Client: The target is the single-stranded DNA binding protein from Aeropyrum.

Target sequence: MEGDRTRIMDLREGLRNVSISGRVLETGEPKMVETKRGPATLSEAVVGDESGRVKVTLWGSHAGTLKEGEAVRIEGAWTTSYRGKVQVNVGRESTIEKVDSEDVPQAEDIPEEMPEAQYRGFGQRQPYRSGGFGGFRGGGYQPRRGGRRRF

Starting binder sequence: SEEEIRMILISMKSNLLRMMLDLGMIVGNKDLLETAVDELEAGNFHGVTESEIEELISKILKVKEKHKDNPEFMKEYEEGMKVYEENKKELEAQ

The predicted pose of the binder on its target:
């Protein structure tokens, strides 16, 4: 049986037990924050697949474990939204495993699009705004500069 | 609808917790940091209630009163509050 991974651009907030596969495109340094119960650790990363990219927060023992360029499969993650974007969280019961580099796209072939939250703010769902910013503004569409292009 | 309310509450909780994480890091507030880390790391966004949201916003407002003169804190606070108010309007429209 094939794994039941979700394509990154199909992610929505509020999902549990999510599986994604992709290439690590960016990593940030682990941050240690002091809580009343002691230190906690997290780090940020960006992971991409053939459909797009997503920010990933790595909690606890996962913090700092991803290296740029790695091909990975993440399982048992959950999704949240922040400021209109979907984010993936990788925590204590999540797993990260290496996969063959050939099973995921090269970084240069990964679209810059990121999944948008369904409930971004007042009066907004994020349908494609064909009459708005994503709609026709000229003779075609704009590739690859953060996902929102006008014509 | 009941599903739309549920999704809005999940979005509100996740945005408030990330705001608490960021604000807590800016000023070293251990209570905000503990709340944010515990809730975000646990990943349990099941059954979010409006009472829970009110508790989270109350914690933020209490800390904000201490840091009105901190420009970095206030910038992040104001950006997060815009999202909160927009989500609250969407919730009330349901």
């Amino acid at each position: 049986m094939e794994g039941d991974r979700t394509r990154i651009m199909d992610l929505r907030e509020g999902l549990r037990n999510v599986s994604i596969s992709g290439r690590v495109l960016e990593t940030g340094e682990p941050k240690m924050v002091e809580t009343k119960r002691g230190p906690a650790t997290l780090s940020e990363a960006v992971v991409g697949d053939e459909s797009g990219r997503v920010k990933v927060t790595l909690w606890g023992s996962h913090a700092g474990t991803l290296k740029e360029g790695e091909a990975v499969r993440i399982e048992g993650a959950w999704t949240t939204s922040y400021r209109g974007k979907v984010q993936v969280n990788v925590g204590r019961e999540s797993t990260i495993e290496k996969v063959d580099s050939e099973d995921v796209p090269q970084a240069e072939d990964i679209p810059e699009e990121m999944p948008e939250a369904q409930y971004r703010g007042f009066g907004q769902r994020q349908p494609y705004r064909s009459g708005g910013f994503g709609g026709f503004r000229g003779g075609g569409y704009q590739p690859r500069r953060g996902g929102r292009r006008r014509f | 609808s009941e599903e739309e309310i549920r999704m809005i509450l999940i979005s509100m909780k996740s945005n408030l917790l990330r705001m608490m994480l960021d604000l807590g890091m800016i000023v070293g507030n251990k209570d905000l940091l503990e709340t944010a880390v515990d809730e975000l790391e646990a990943g349990n966004f099941h059954g979010v209630t409006e009472s829970e949201i009110e508790e989270l916003i109350s914690k933020i407002l209490k800390v904000k009163e201490k840091h009105k003169d901190n420009p970095e804190f206030m910038k992040e606070y104001e950006e997060g509050m815009k999202v909160y108010e927009e989500n609250k309007k969407e919730l009330e429209a349901q």

Consultant: Every structure and binding outcome here is a computed prediction, not a measurement.

Client: The first round is p.Met7Arg in the binder. What is its predicted effect on binding?

Consultant: None. In helix 1, binder Met7 rests against target Glu13 and Tyr119. Arginine keeps the Tyr119 contact but sits near the like charge of target Arg12, and the backbone hydrogen bond from binder Leu40 to target Trp78 disappears. Those changes seem tolerable, and the starting design remains the incumbent.

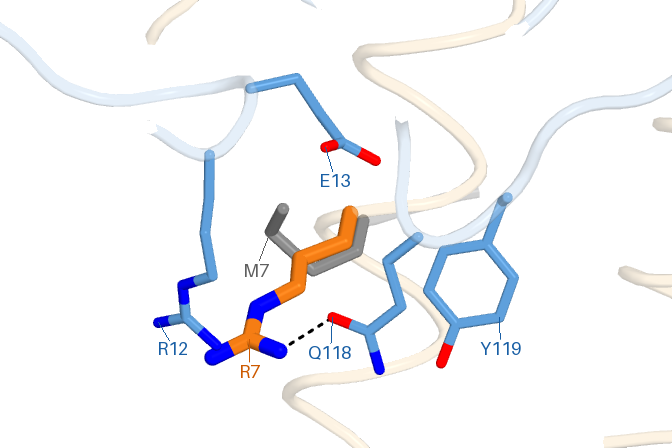
Binder p.Met7Arg, with the old side chain gray, the new one orange, and target Arg12, Glu13, Gln118 and Tyr119 blue. The close-ups each come from a single predicted structure, whose polar contacts are dashed; some don't hold up in repeat predictions, and the text doesn't count them.

Client: If p.Glu76Tyr + p.Asn87Met were built, would it be expected to beat the incumbent?

Consultant: Probably not; they'd be even. Both sit in helix 4. Binder Glu76 hydrogen-bonds to target Tyr82 and forms a salt bridge with target Arg83, whereas tyrosine only grazes Arg83. Position 87 stays at the fringe, near target Tyr119. A new hydrogen bond from binder Asn15 to the backbone of target Ser81 may offset the losses. Neither substitution is kept.

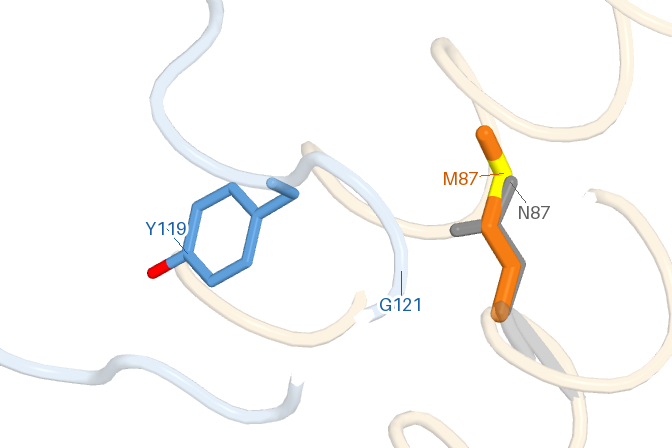
Binder p.Asn87Met near target Tyr119 and Gly121, with the old binder laid onto the new pose.

Client: Does p.Ile26Lys reduce the predicted affinity?

Consultant: No, it leaves it about as is, and the incumbent stands. Neither side chain at this helix 1 position makes lasting contact with the target. Elsewhere, binder Glu34 loses its hydrogen bond to the backbone of target Arg37, at no evident cost.

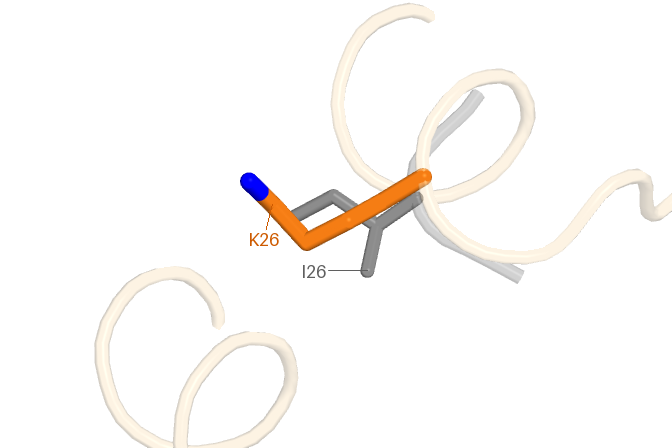
Binder p.Ile26Lys, with no target residue close enough to be drawn.

Client: Would p.Asn87Trp strengthen the binder's grip?

Consultant: No, it is predicted to weaken it. Tryptophan lies against target Tyr119, which asparagine only brushes. However, binder Glu34 loses its bond to the backbone of target Arg37, and binder Leu40 its bond to target Trp78. Each loss is tolerated separately in earlier rounds, so perhaps the bulky ring disturbs the fit more broadly. Asn87 stays.

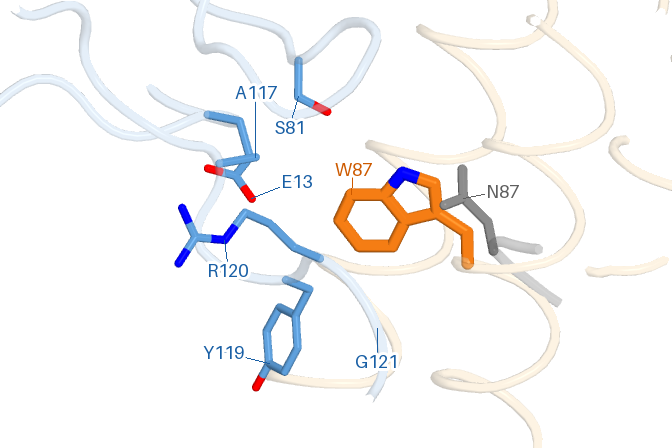
Binder p.Asn87Trp with target Tyr119, Arg120, Gly121 and neighbors.

Client: Describe the predicted binding consequence of p.Ser14Tyr.

Consultant: Decline, and a large one. Binder Ser14, in helix 1, fits against target Thr80 and hydrogen-bonds to both the backbone and side chain of target Ser81. Tyrosine touches target Thr80 and Tyr82 but gives up those bonds, while binder Val37 and Phe45 lose contact with target Trp59 and Thr80, respectively. The site seems to suit a small polar side chain, and serine stays.

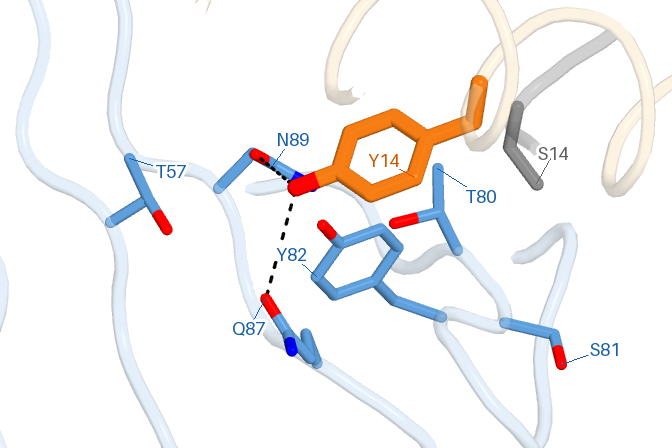
Binder p.Ser14Tyr with target Thr80, Ser81, Tyr82 and neighbors.

Client: Assuming p.Leu21Arg + p.Glu86Lys were built, would it outdo the incumbent?

Consultant: Probably not; it is predicted to fall far short. Binder Leu21 lightly touches target Leu42 and Trp59 from helix 1; arginine presses on Leu42 and forms a salt bridge with target Glu44. Binder Lys86 loses the glutamate's contact with target Phe122. Hydrogen bonds to target Thr57 and Trp78 also go. Arginine may crowd its neighbors, but the blame cannot be divided, and both are dropped.

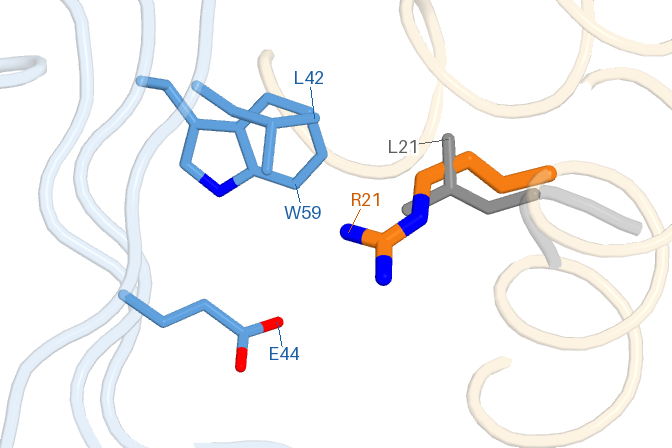
Binder p.Leu21Arg beside target Leu42, Glu44 and Trp59.

Client: Does p.Arg18Trp lower the computed affinity?

Consultant: No, it raises it. Binder Arg18, in helix 1, pairs with target Glu44, hydrogen-bonds to target Thr57 and leans on target Tyr82. Tryptophan gives up the salt bridge, lies against Thr57 and Tyr82, and hydrogen-bonds to target Thr80. A broad ring with its own hydrogen-bond donor plausibly suits this strand surface, enough to outweigh losses such as the bond from binder Ser11 to target Ser81. This variant becomes the incumbent.

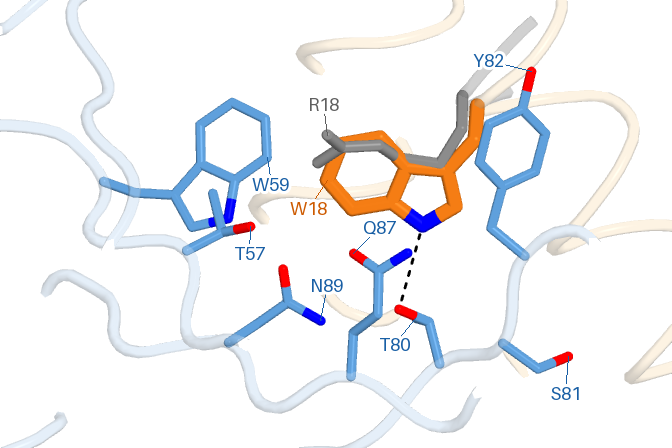
Binder p.Arg18Trp with target Thr57, Trp59, Thr80, Tyr82 and neighbors.

Client: Would p.Met7Ala + p.Ser11Ala tighten the hold on the target?

Consultant: No, modelled binding stays roughly where it was. Binder Ala7 still meets target Tyr119, while Ala11 loses the serine's hydrogen bond to that residue's backbone. This early stretch of helix 1 appears undemanding. The incumbent is unchanged.

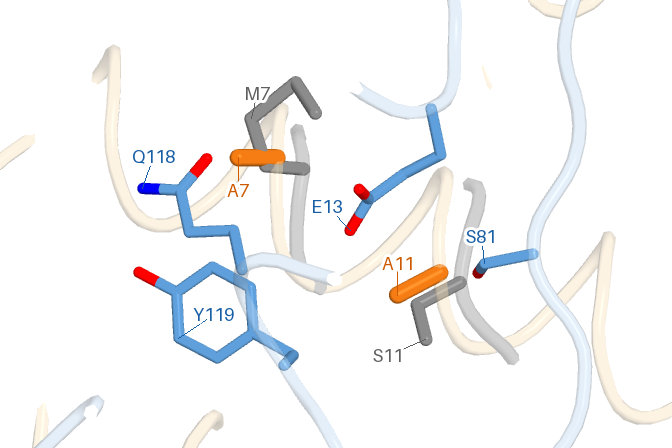
Binder p.Met7Ala + p.Ser11Ala near target Glu13, Ser81, Gln118 and Tyr119.

Client: What does the prediction give for p.His46Gly + p.Gly80Lys?

Consultant: Decline. Glycine removes the hydrogen bond from binder loop residue His46 to target Arg16. In helix 4, Lys80 reaches target Tyr82 and Arg83, placing its positive charge beside the arginine's. Binder Glu76 and Glu79 lose polar contacts with that same pair. Repulsion, crowding or the loop change could be responsible, and neither substitution is kept.

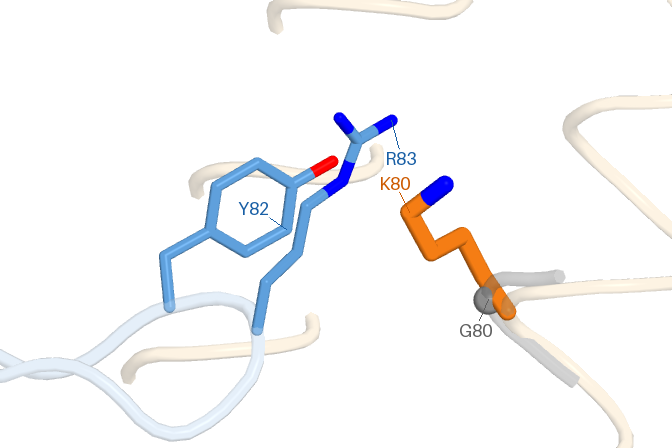
Binder p.Gly80Lys beside target Tyr82 and Arg83.

Client: If p.Met7Ser were built, would it beat the incumbent?

Consultant: Probably not; they are predicted to be even. Serine only skims target Tyr119, where methionine makes firmer contact, and binder Ser14 regains its contact with target Thr80. As with arginine and alanine, the side chain here seems to matter little. Met7 stays.

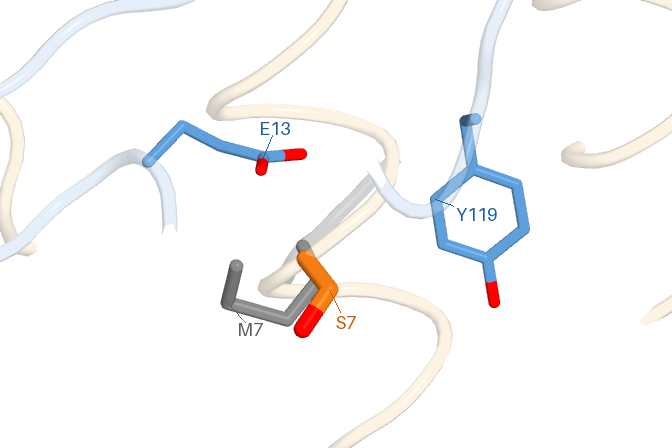
Binder p.Met7Ser near target Glu13 and Tyr119.

Client: Does p.Leu40Arg + p.Glu86Ala reduce the expected affinity?

Consultant: Yes, sharply. Binder Leu40, in helix 2, rests on target Trp59 and bonds through its backbone to target Trp78. Arginine still meets Trp59 but trades that bond for one to target Asn89, and binder Trp18 loses its bond to target Thr80. Binder Ala86 gains contact with target Phe122. A long, charged side chain may fit poorly among the tryptophans, though this round does not isolate it. Both are discarded.

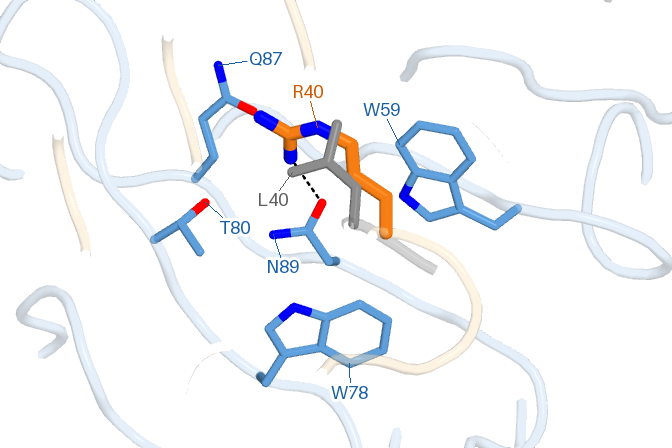
Binder p.Leu40Arg with target Trp59, Trp78, Thr80, Gln87 and Asn89.

Client: Would p.Glu86Gln strengthen the grip?

Consultant: No, predicted binding hardly moves. Glutamate only brushes target Gly121, whereas glutamine settles against target Gly121 and Phe122, and binder Trp18 gains contact with target Trp59. The negative charge at position 86 therefore looks dispensable, but the added contacts bring no clear benefit. The incumbent holds.

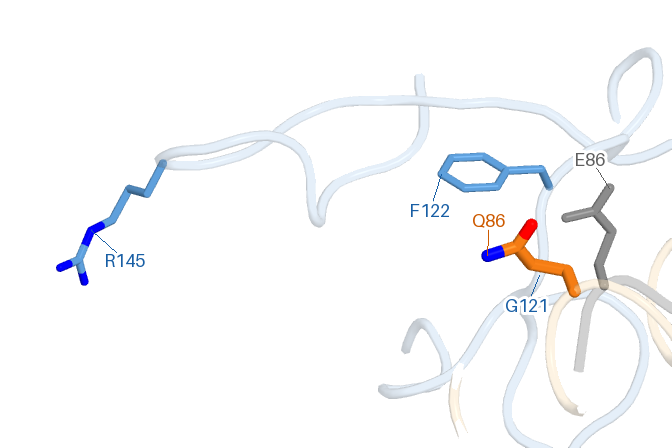
Binder p.Glu86Gln near target Gly121, Phe122 and Arg145.

Client: Give me a verdict on the modelled effect of p.Asn15Ile + p.Glu90Tyr.

Consultant: Decline. Binder Asn15, in helix 1, touches target Tyr82 and hydrogen-bonds to the backbone of target Arg83. Isoleucine has no polar group and keeps neither contact, and binder Glu76 also loses hydrogen bonds to that pair. In helix 4, Tyr90 makes fuller contact with target Tyr119 than glutamate does. The polar losses may outweigh that gain, although neither substitution appears alone. Neither is carried forward.

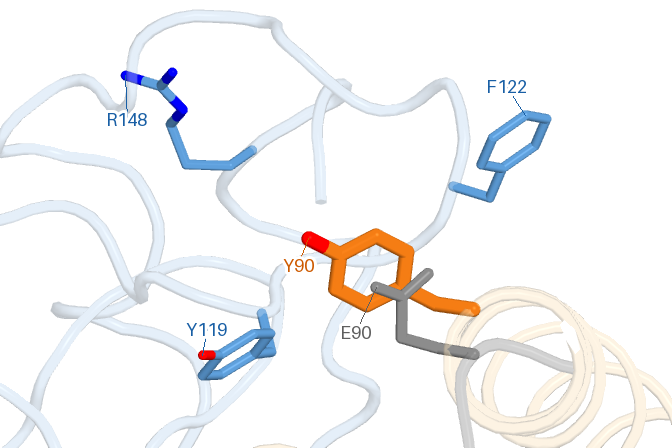
Binder p.Glu90Tyr near target Tyr119, Phe122 and Arg148.

Client: Assuming p.Val37Asn were built, would it surpass the incumbent?

Consultant: Probably not; it is expected to fall short. From helix 2, binder Val37 touches target Thr35 and Trp59, and asparagine keeps only Trp59. An amide is costly to remove from water without a hydrogen-bond partner, which may explain the preference for valine. Val37 stays.

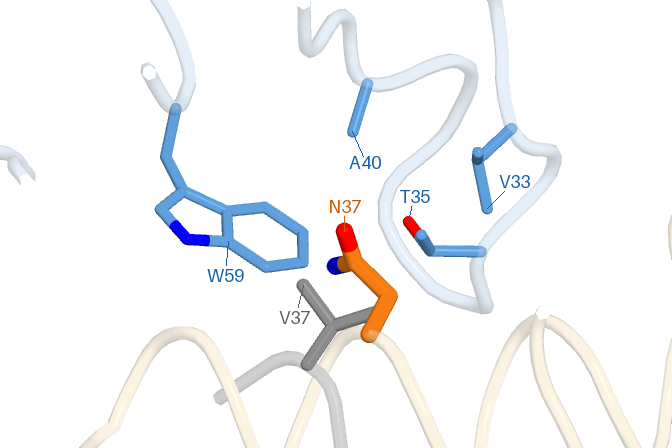
Binder p.Val37Asn with target Val33, Thr35, Ala40 and Trp59.

Client: Does p.Met19Tyr + p.Met25Arg reduce the predicted affinity?

Consultant: No, it raises it. Both lie in helix 1. Binder Tyr19 rests against target Tyr82, which methionine scarcely reaches. Binder Arg25 keeps the contact with target Val33, though it sits near the like charge of target Lys31. Binder Lys30 and Asp31 also close in on target Lys36. Aromatic contact is a plausible source of the gain, but neither substitution can be credited alone. Both join Trp18 in the new incumbent.

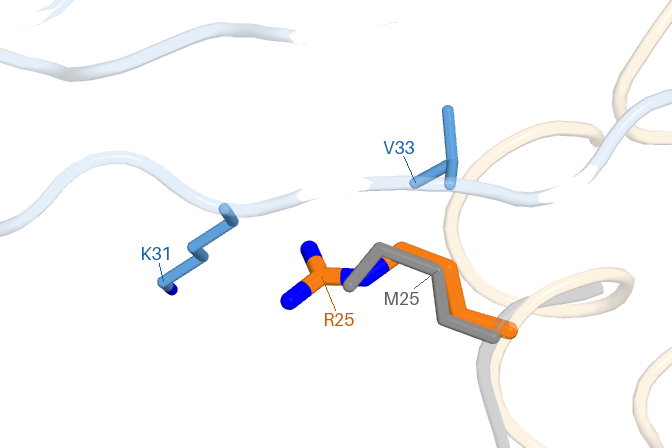
Binder p.Met25Arg beside target Lys31 and Val33.

Client: Would p.Glu4Gln give a firmer grip?

Consultant: No, computed binding stays about level. Either side chain only grazes target Tyr119 from the start of helix 1. Polar contacts appear elsewhere, including a salt bridge from binder Asp22 to target Arg83, and it is unclear why they bring no gain. Glu4 stays.

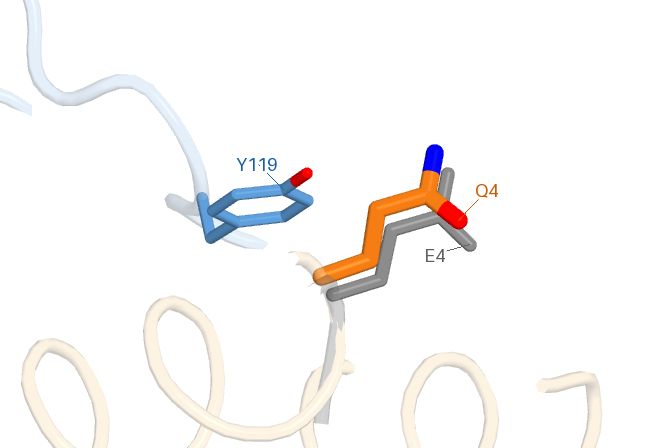
Binder p.Glu4Gln near target Tyr119.

Client: Sum up the predicted consequence of p.Asp22Ile + p.Leu33Phe.

Consultant: Decline, and a steep one. In helix 1, binder Ile22 still touches target Tyr82 but cannot make the aspartate's hydrogen bond. In helix 2, Phe33 meets target Val33 as leucine does, while nearby binder Lys30 loses contact with target Glu34 and Thr35. The missing bond, the larger ring or both could be responsible. Neither is kept.

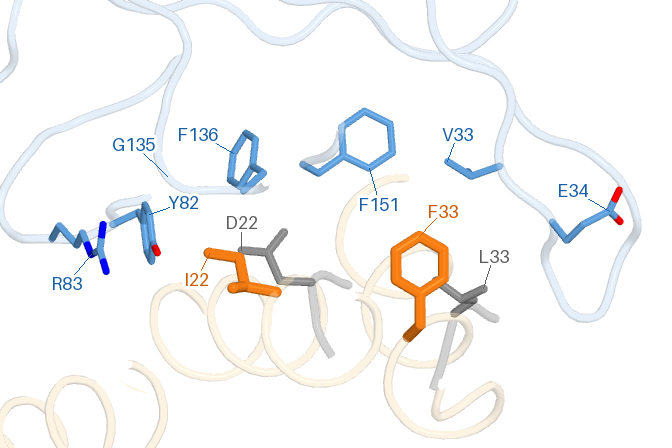
Binder p.Asp22Ile + p.Leu33Phe with target Val33, Glu34, Tyr82, Arg83 and neighbors.

Client: Which design comes out best overall?

Consultant: The one carrying p.Arg18Trp + p.Met19Tyr + p.Met25Arg. It is predicted to bind far better than the start, and its interface is modelled with confidence.

Its sequence: SEEEIRMILISMKSNLLWYMLDLGRIVGNKDLLETAVDELEAGNFHGVTESEIEELISKILKVKEKHKDNPEFMKEYEEGMKVYEENKKELEAQ

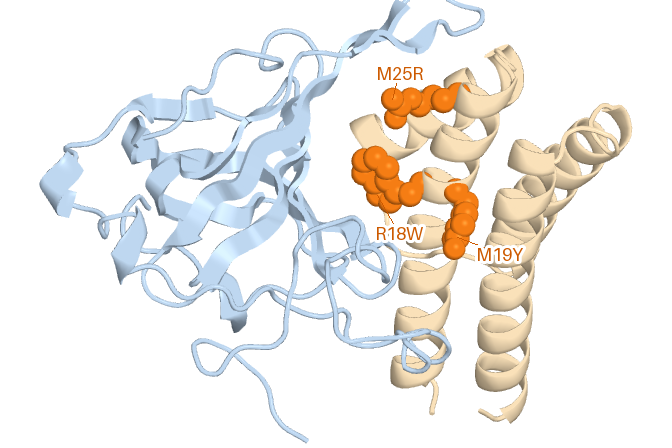
The whole final complex, with the target pale blue, the binder pale orange, and the side chains that differ from the start as orange spheres.

Client: So what does this target want from a binder?

Consultant: On helix 1, the predictions favor aromatic contact surrounded by small polar side chains. Binder Trp18 covers target Thr57, Trp59 and Tyr82 while bonding to Thr80, and binder Tyr19 and Arg25 are favored as a pair. Binder Ser14, Asn15 and Asp22 supply hydrogen bonds to target Ser81 through Arg83, with the clearest evidence for serine.

On helix 2, they favor moderate hydrophobic side chains: binder Val37 and, less certainly, Leu40 against target Trp59, and perhaps binder Leu33 against target Val33. Acidic binder Asp31, Glu34 and Asp38 meet target Lys36 and Arg37, though no round varies them. Binder positions 4, 7, 11 and 26 appear tolerant.

The predictions argue against large rings at binder positions 14 and 87 and a polar amide at 37. From paired substitutions only, they also caution against positive charge at 21, 40 or 80, and against isoleucine at 15 or 22.